# Side-chain substitutions in a minibinder against a DUF4303 domain-containing protein

The site on this target, a DUF4303 domain-containing protein from Betaproteobacteria, posed a problem of mixed chemistry. Aromatic and aliphatic side chains, which favor burial, lay among acidic ones, which favor water or a polar partner. A binder had to cover the former while accommodating the latter.

Target sequence: MNHQFDELKIALLSATEAHYSRLHAQCNSQDLYGYSLYTDDSVTSIGPVANSNEKIPVRVDDPLHNYYRYGPQEWLIWDDFGLFGEVNRIIASIHDRGGLSFDAKRDGILEAAFEALVILEGRNVFGPRTDRRFVVLWLADSADPVMNRSARELNSDAVFLAYSSEYAE

Starting binder, 77 residues: SILYEAAMRLKIFGLDELYEEVMAFIEEDDDDDDDGEARALFDELDEIADSVDDPFAQLALRDLLRRFGRYLRFRRR

Computed backbone of the complex, before any changes:
């Protein structure tokens, strides 16, 4: 059972690093600030969402600025370059298997994604932890605590504080 | 607006005909005051989302449809 989530984590490491590298090469790297592994509350699939500073639709002094900056559901870079096929094949396989509850499958998949981001961040794949970089695991229309945990674990204290003004409670 | 976000996601995922349809809807005169047109667009997008083979593209479209459905409910209030 644990090795299936390990297989997913390995696939996520590979897909995420390849995706970020290609996206970073295509974008003005000073402008690319946000990166997320993104899923829904049922964890049916995982893919990447990213954002750059020029895509934030309000000025930095707007009361909604942090809502847009730190909320991946509002971000505008959704192209996965076809790199997440193996990830999502494994996720489907996990959901089809007997022997675990839905909640155990869901939590195992989320933990694999969280751990993959922690490993990649520790390898400096996303660049240094600066006030200009935000990395998070996100679930659409969810209150799952893994979202706040990832925001805290993957980012500088200053970024987590700014994120928290909108999303942590 | 939510419709503009819909158009951009459709374009990213290579659904160009639907992108053009959503953009045409956005550019129409709001004198087309029938909630039926907005619902017909929602139903068409919902049907297409079910047929999308890429599971993440499908997730991204369904996420957008949940937001669009909430937008349609707010318009009625």
């Amino acid at each position: 059972m644990n090795h299936q989530f390990d297989e997913l984590k390995i696939a996520l490491l590979s897909a995420t690093e390849a995706h970020y590298s290609r996206l970073h090469a295509q974008c003005n790297s000073q402008d690319l600030y946000g990166y997320s592994l993104y899923t829904d509350d049922s964890v049916t699939s995982i893919g990447p969402v990213a954002n750059s500073n020029e895509k934030i639709p309000v000025r930095v002094d707007d009361p909604l600025h942090n809502y847009y900056r730190y909320g991946p559901q509002e971000w505008l870079i959704w192209d996965d370059f076809g790199l997440f096929g193996e990830v999502n094949r494994i996720i489907a396989s996990i959901h089809d298997r007997g022997g675990l509850s839905f909640d155990a499958k869901r939590d195992g998949i989320l933990e694999a994604a969280f751990e993959a981001l922690v490993i990649l961040e520790g390898r400096n794949v996303f660049g240094p932890r600066t006030d200009r970089r935000f990395v998070v695991l996100w679930l659409a229309d969810s209150a799952d605590p893994v979202m706040n945990r990832s925001a805290r674990e993957l980012n500088s204290d200053a970024v987590f504080l700014a994120y928290s003004s909108e999303y942590a409670e | 607006s939510i419709l503009y976000e819909a158009a951009m996601r459709l374009k990213i995922f290579g659904l160009d005909e639907l992108y053009e349809e959503v953009m045409a809807f956005i550019e129409e005169d709001d004198d087309d005051d029938d909630d039926g047109e907005a619902r017909a667009l929602f139903d068409e997008l919902d049907e297409i989302a079910d047929s999308v083979d890429d599971p993440f593209a499908q997730l991204a479209l369904r996420d957008l449809l949940r937001r669009f459905g909430r937008y349609l409910r707010f318009r009625r209030r």

All structures and binding outcomes described here were computed, not measured. Each step made one substitution in the parent, the best design up to that point. The starting binder met the target mainly through helices 1 and 4.

## The aromatic surface around target Trp78

Step 1 put tryptophan in place of binder Phe13, in helix 1. Next to the parent, the variant was predicted to bind about equally well. Phenylalanine had only grazed target Trp78, and the larger ring found no lasting contact, so Phe13 was retained.

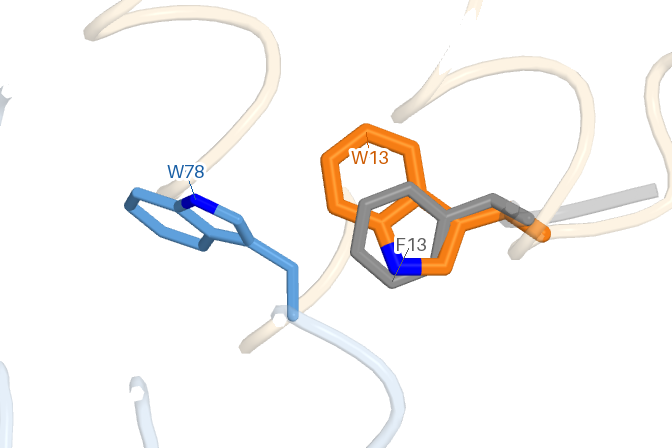
Tryptophan (orange) in place of binder Phe13 (gray), with target Trp78 (blue). Only one of the repeated predictions is pictured each time, with dashes for its possible hydrogen bonds; the discussion ignores those that don't recur across predictions.

Step 2 put tryptophan in place of binder Phe56, in helix 4. This form was predicted to grip the target more tightly and became the parent. Phenylalanine had rested against target Tyr38, Ile46, Gly47, Pro48 and Trp78. Tryptophan kept those partners, reached Val49 and Asp80, and formed a hydrogen bond to the Trp78 backbone. The broader indole ring probably filled this surface more completely.

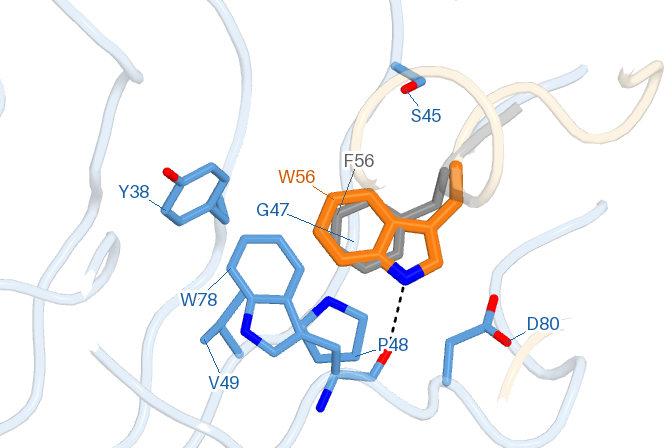
Tryptophan in place of binder Phe56, with target Tyr38, Pro48, Val49, Trp78 and Asp80.

Step 3 checked isoleucine in place of binder Ala60, in helix 4, and in silico it looked like a downgrade. Both residues lay against target Trp78, but binder Glu5 lost its contact with target Leu76, and binder Asp63 approached the like-charged target Asp141. The branched side chain may have needed more room than was available, shifting its neighbors. Alanine stayed.

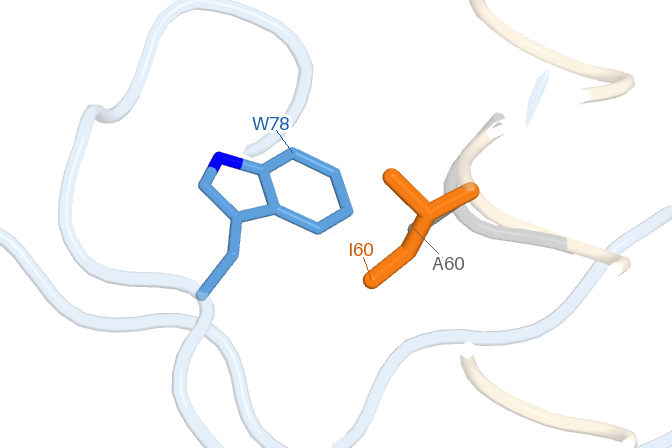
Isoleucine in place of binder Ala60, with target Trp78.

Step 4 introduced isoleucine in place of binder Arg9, in helix 1; predicted affinity decreased relative to the parent, which was kept. Isoleucine still touched target Trp78, but other contacts rearranged. Binder Arg67 traded its salt bridge with target Glu74 for simple packing and gained a hydrogen bond to the target Trp75 backbone. Binder Trp56 lost its hydrogen bond, and target Ser45 packed against binder Pro55 instead of Leu59. Nonpolar contact alone apparently could not replace arginine.

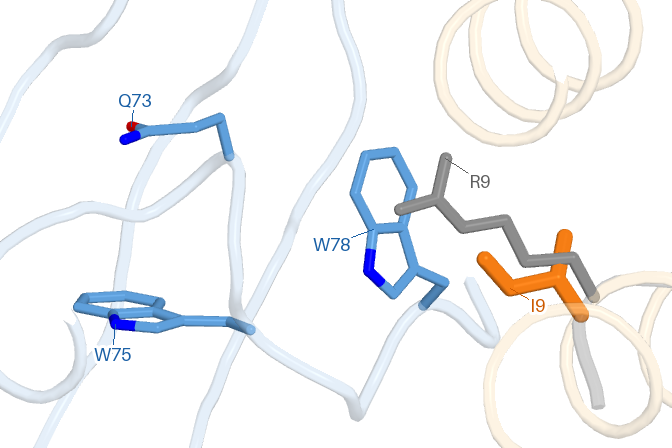
Isoleucine in place of binder Arg9, with target Gln73, Trp75 and Trp78.

## Helix 4 between target Tyr38 and Asp141

Step 5 put glutamine in place of binder Leu59. Had it been adopted, the target would have been held more weakly, according to the prediction. Leucine had covered target Tyr38, Thr39, Asp40 and Ser45. Glutamine still packed against Thr39 and Asp40 and made hydrogen bonds to Ser45 and the backbones of Asp40 and Ser45, but it left Tyr38. The new bonds probably did not repay the lost packing and the cost of removing an amide from water.

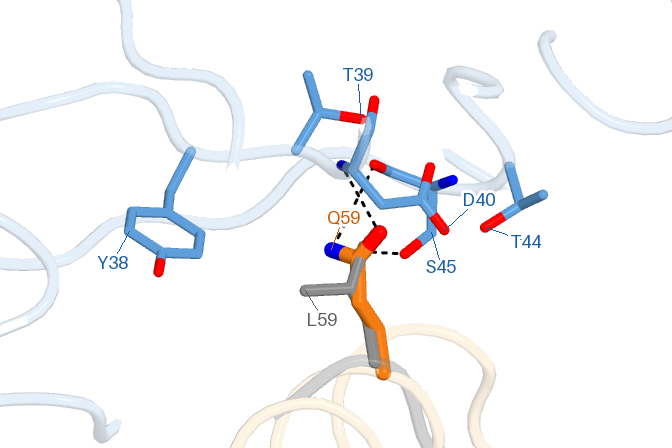
Glutamine in place of binder Leu59, with target Tyr38, Thr39, Asp40, Thr44 and Ser45.

Step 6 put lysine in place of binder Arg66. Taken alone, this substitution was expected to leave binding about as tight as before, and it was not kept. The salt bridge to target Asp141 dwindled to a marginal contact. That pairing seemed to add little, perhaps because binder Arg70 also engaged Asp141.

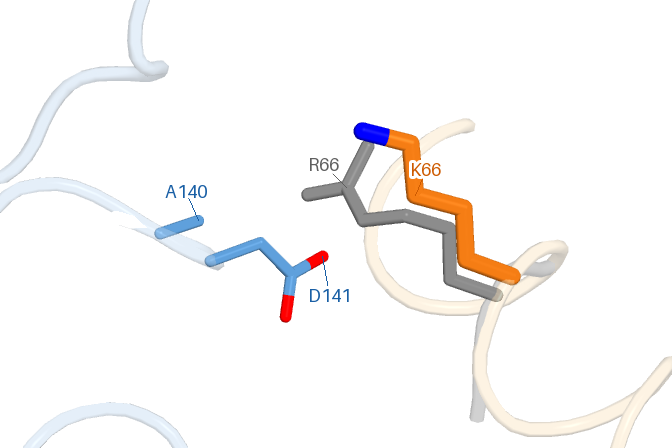
Lysine in place of binder Arg66, with target Ala140 and Asp141.

## Helices 1 and 4 against the target strands and loops

Step 7 put glutamine in place of binder Ala60. Next to the parent, this variant was predicted to bind far worse and was discarded. Glutamine still met target Trp78, while binder Trp56 lost its hydrogen bond to that residue's backbone. Since nonpolar isoleucine had also fared worse, added bulk was the likeliest shared cause, with polarity possibly compounding it.

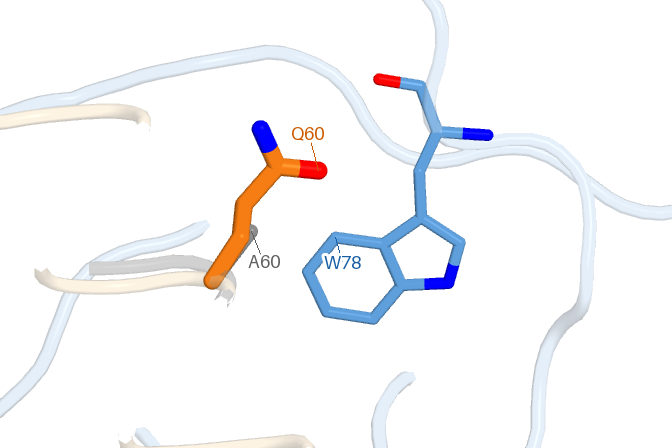
Glutamine in place of binder Ala60, with target Trp78.

Step 8 put leucine in place of binder Ile12, in helix 1. As modelled, this form gripped the target about as tightly as the parent, which stood. Both isomers lay against target Trp78 and Asp79, suggesting that the position of the branch mattered little.

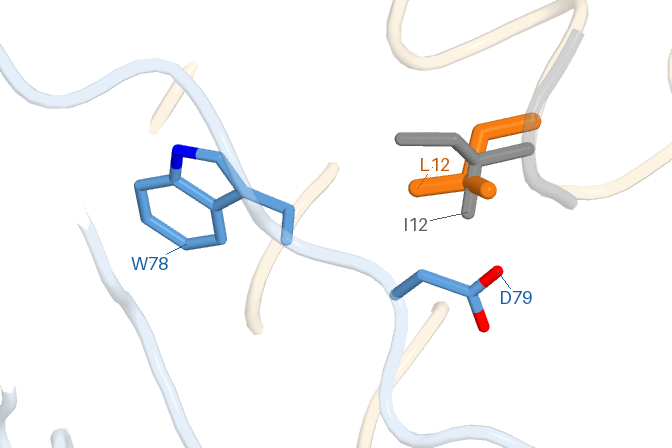
Leucine in place of binder Ile12, with target Trp78 and Asp79.

Step 9 examined histidine in place of binder Arg9, which emerged from the computation as a large downgrade and was rejected. Contact with target Trp78 persisted, although binder Pro55 parted from target Asn88. Histidine is shorter than arginine and mostly neutral, a plausible disadvantage on an acidic surface, but the contacts did not explain the size of the loss.

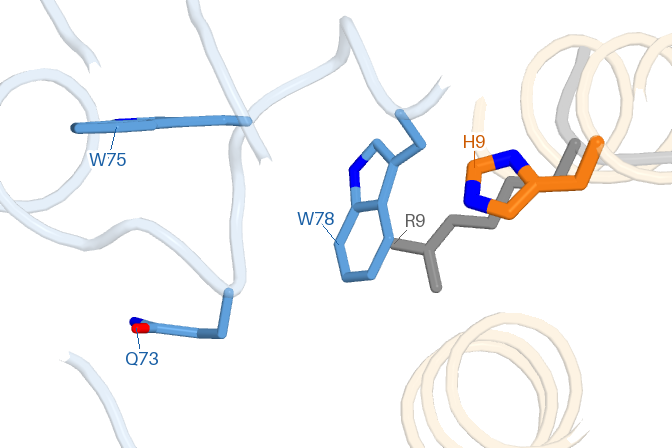
Histidine in place of binder Arg9, with target Gln73, Trp75 and Trp78.

Step 10 introduced isoleucine in place of binder Trp56; predicted affinity fell far below that of the parent. The variant could not be placed reliably on the target, so its contacts were unknown. A compact aliphatic group presumably could not span the surface that the indole had covered, including target Tyr38, Pro48 and Trp78. Tryptophan was retained.

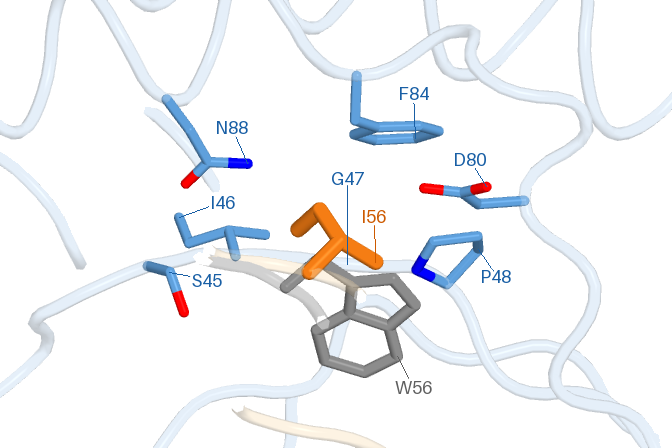
Isoleucine in place of binder Trp56, with target Ile46, Gly47, Pro48, Asp80 and Phe84.

Step 11 put threonine in place of binder Arg9. Adopting it would have meant a far weaker predicted hold, so arginine stayed. Threonine scarcely reached target Trp78, binder Pro55 shifted its packing from target Asn88 to Ser45, and binder Trp56 lost its hydrogen bond. Binder Arg66 and Arg67 gained contacts with target Gln73 and Trp75, respectively, and binder Asp54 moved away from target Asp80. These changes apparently did not offset the loss of a long, charged side chain.

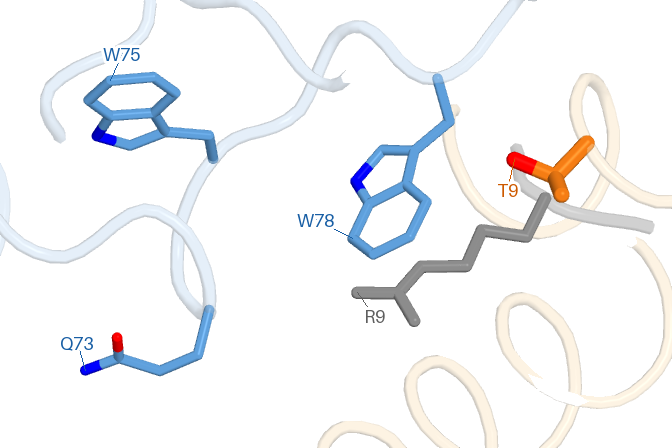
Threonine in place of binder Arg9, with target Gln73, Trp75 and Trp78.

Step 12 put alanine in place of binder Arg66. On its own, this substitution was expected to bind about as tightly as the parent and was not carried forward. Alanine merely brushed target Asp141. Both the charge and the salt bridge were gone, which supported the inference that this arginine was dispensable.

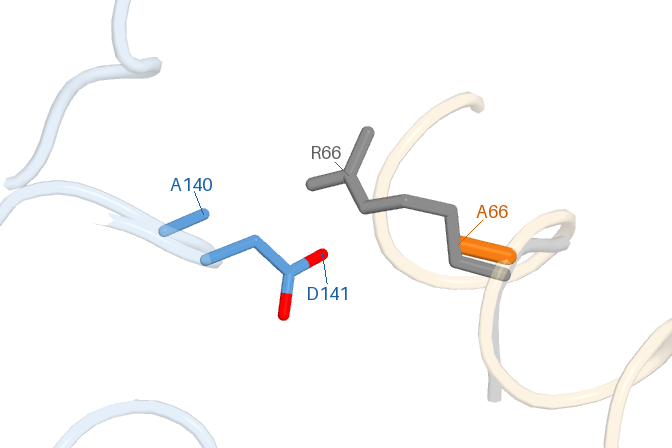
Alanine in place of binder Arg66, with target Ala140 and Asp141.

Step 13 put alanine in place of binder Ile12. Next to the parent, the variant was predicted to bind far better, and it became the new parent. Alanine preserved the contacts with target Trp78 and Asp79. Along the same helix, binder Tyr4 and Met8 now packed against target Leu76, and binder Glu5 against target Glu74. The smaller side chain probably let helix 1 settle closer. Binder Trp56 lost its hydrogen bond here too, so that bond was evidently not essential.

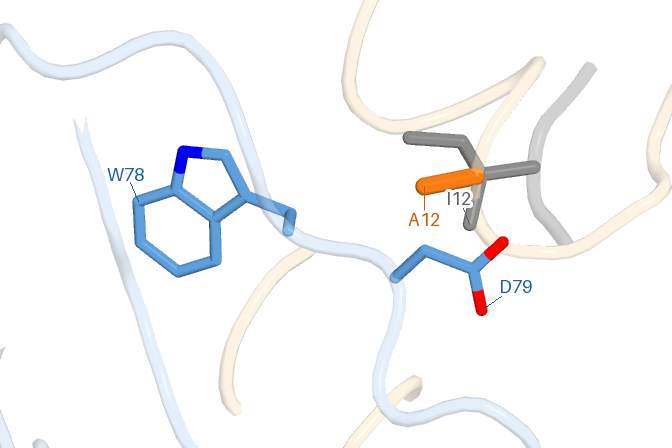
Alanine in place of binder Ile12, with target Trp78 and Asp79.

## Helix 3 and the polar rim

Step 14 put valine in place of binder Leu45, in helix 3. This form was predicted to grip about as tightly as the parent. Neither residue made a persistent contact with the target, consistent with the neutral result, and leucine remained.

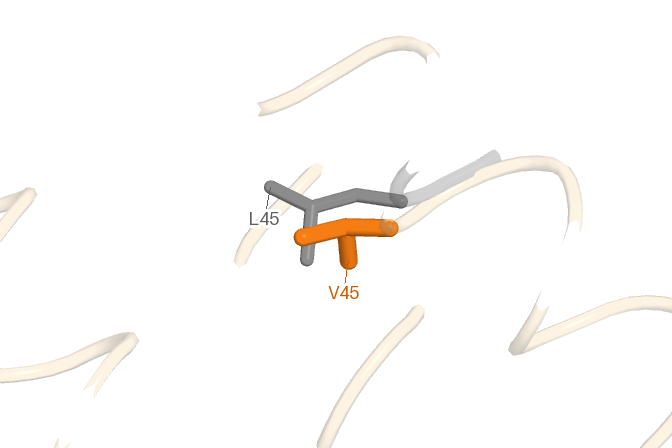
Valine in place of binder Leu45, with no target residue near enough to be drawn.

Step 15 checked isoleucine in place of binder Arg67, in helix 4; in silico it was a severe downgrade and was dropped. Arginine had formed a salt bridge with target Glu74 and a hydrogen bond to the target Gln73 backbone. Isoleucine can supply neither, which may explain the result, although no dependable model of its complex emerged.

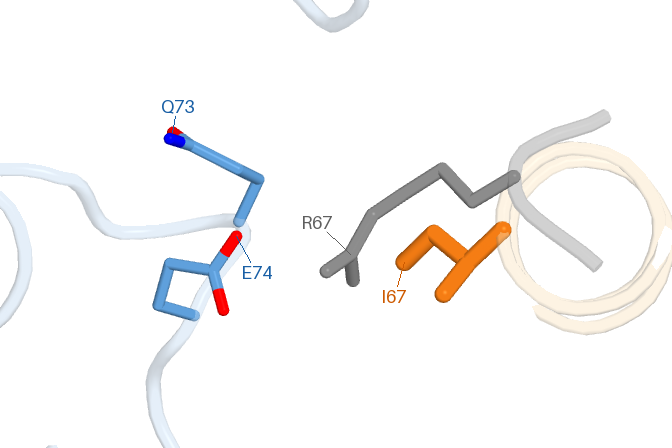
Isoleucine in place of binder Arg67, laid onto the parent's pose, with target Gln73 and Glu74.

Step 16 again introduced isoleucine in place of binder Arg9, now alongside Ala12; computed affinity decreased sharply, and the parent was kept. Here arginine both lay against target Trp78 and donated a hydrogen bond to the target Gln73 backbone. Isoleucine kept only the packing, and binder Arg67 again lost its salt bridge with target Glu74. The Gln73 bond, absent from the parent of step 4, may have made the penalty larger.

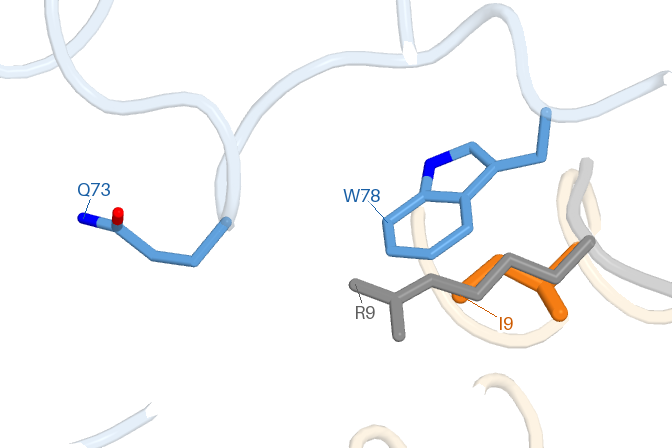
Isoleucine in place of binder Arg9, with target Gln73 and Trp78.

Step 17 repeated lysine in place of binder Arg66. Had it been adopted, the predicted hold would have been about equally tight. The salt bridge with target Asp141 again gave way to a glancing contact, suggesting that it contributed little in this parent too.

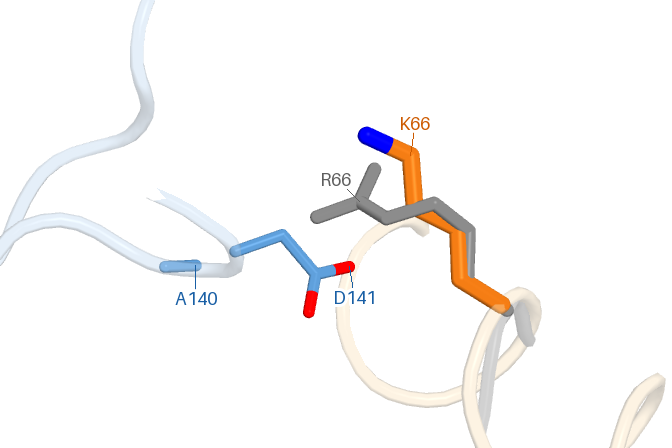
Lysine in place of binder Arg66, with target Ala140 and Asp141.

## The whole interface

The best design carried tryptophan in place of Phe56 and alanine in place of Ile12, and was predicted to bind far better than the starting binder, with a confidently modelled interface.

Final binder: SILYEAAMRLKAFGLDELYEEVMAFIEEDDDDDDDGEARALFDELDEIADSVDDPWAQLALRDLLRRFGRYLRFRRR

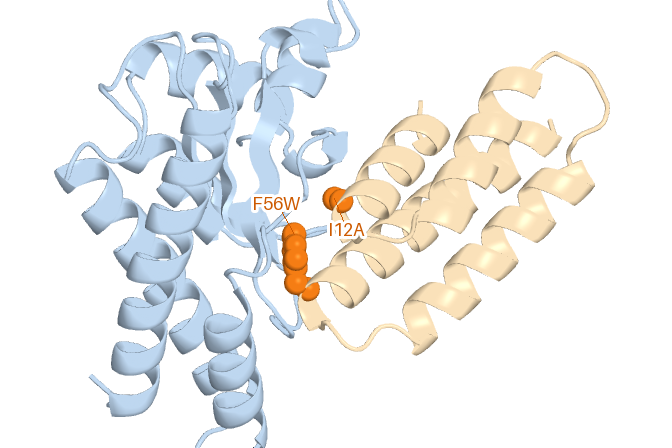
The final complex, with the target in pale blue, the binder in pale orange and the substituted side chains as orange spheres.

The predictions favored a broad aromatic ring at binder position 56, with tryptophan the best of those tried, and nonpolar leucine at 59 against target Tyr38. They favored alanine at binder positions 12 and 60, where space beside target Trp78 appeared limited, and arginine at 9 and 67, near target Gln73 and Glu74. Binder positions 13, 45 and 66 tolerated the substitutions tested. The changes they disfavored were added bulk at 12 or 60, a polar amide at 59, loss of the ring at 56, and a shorter, uncharged residue at 9 or 67.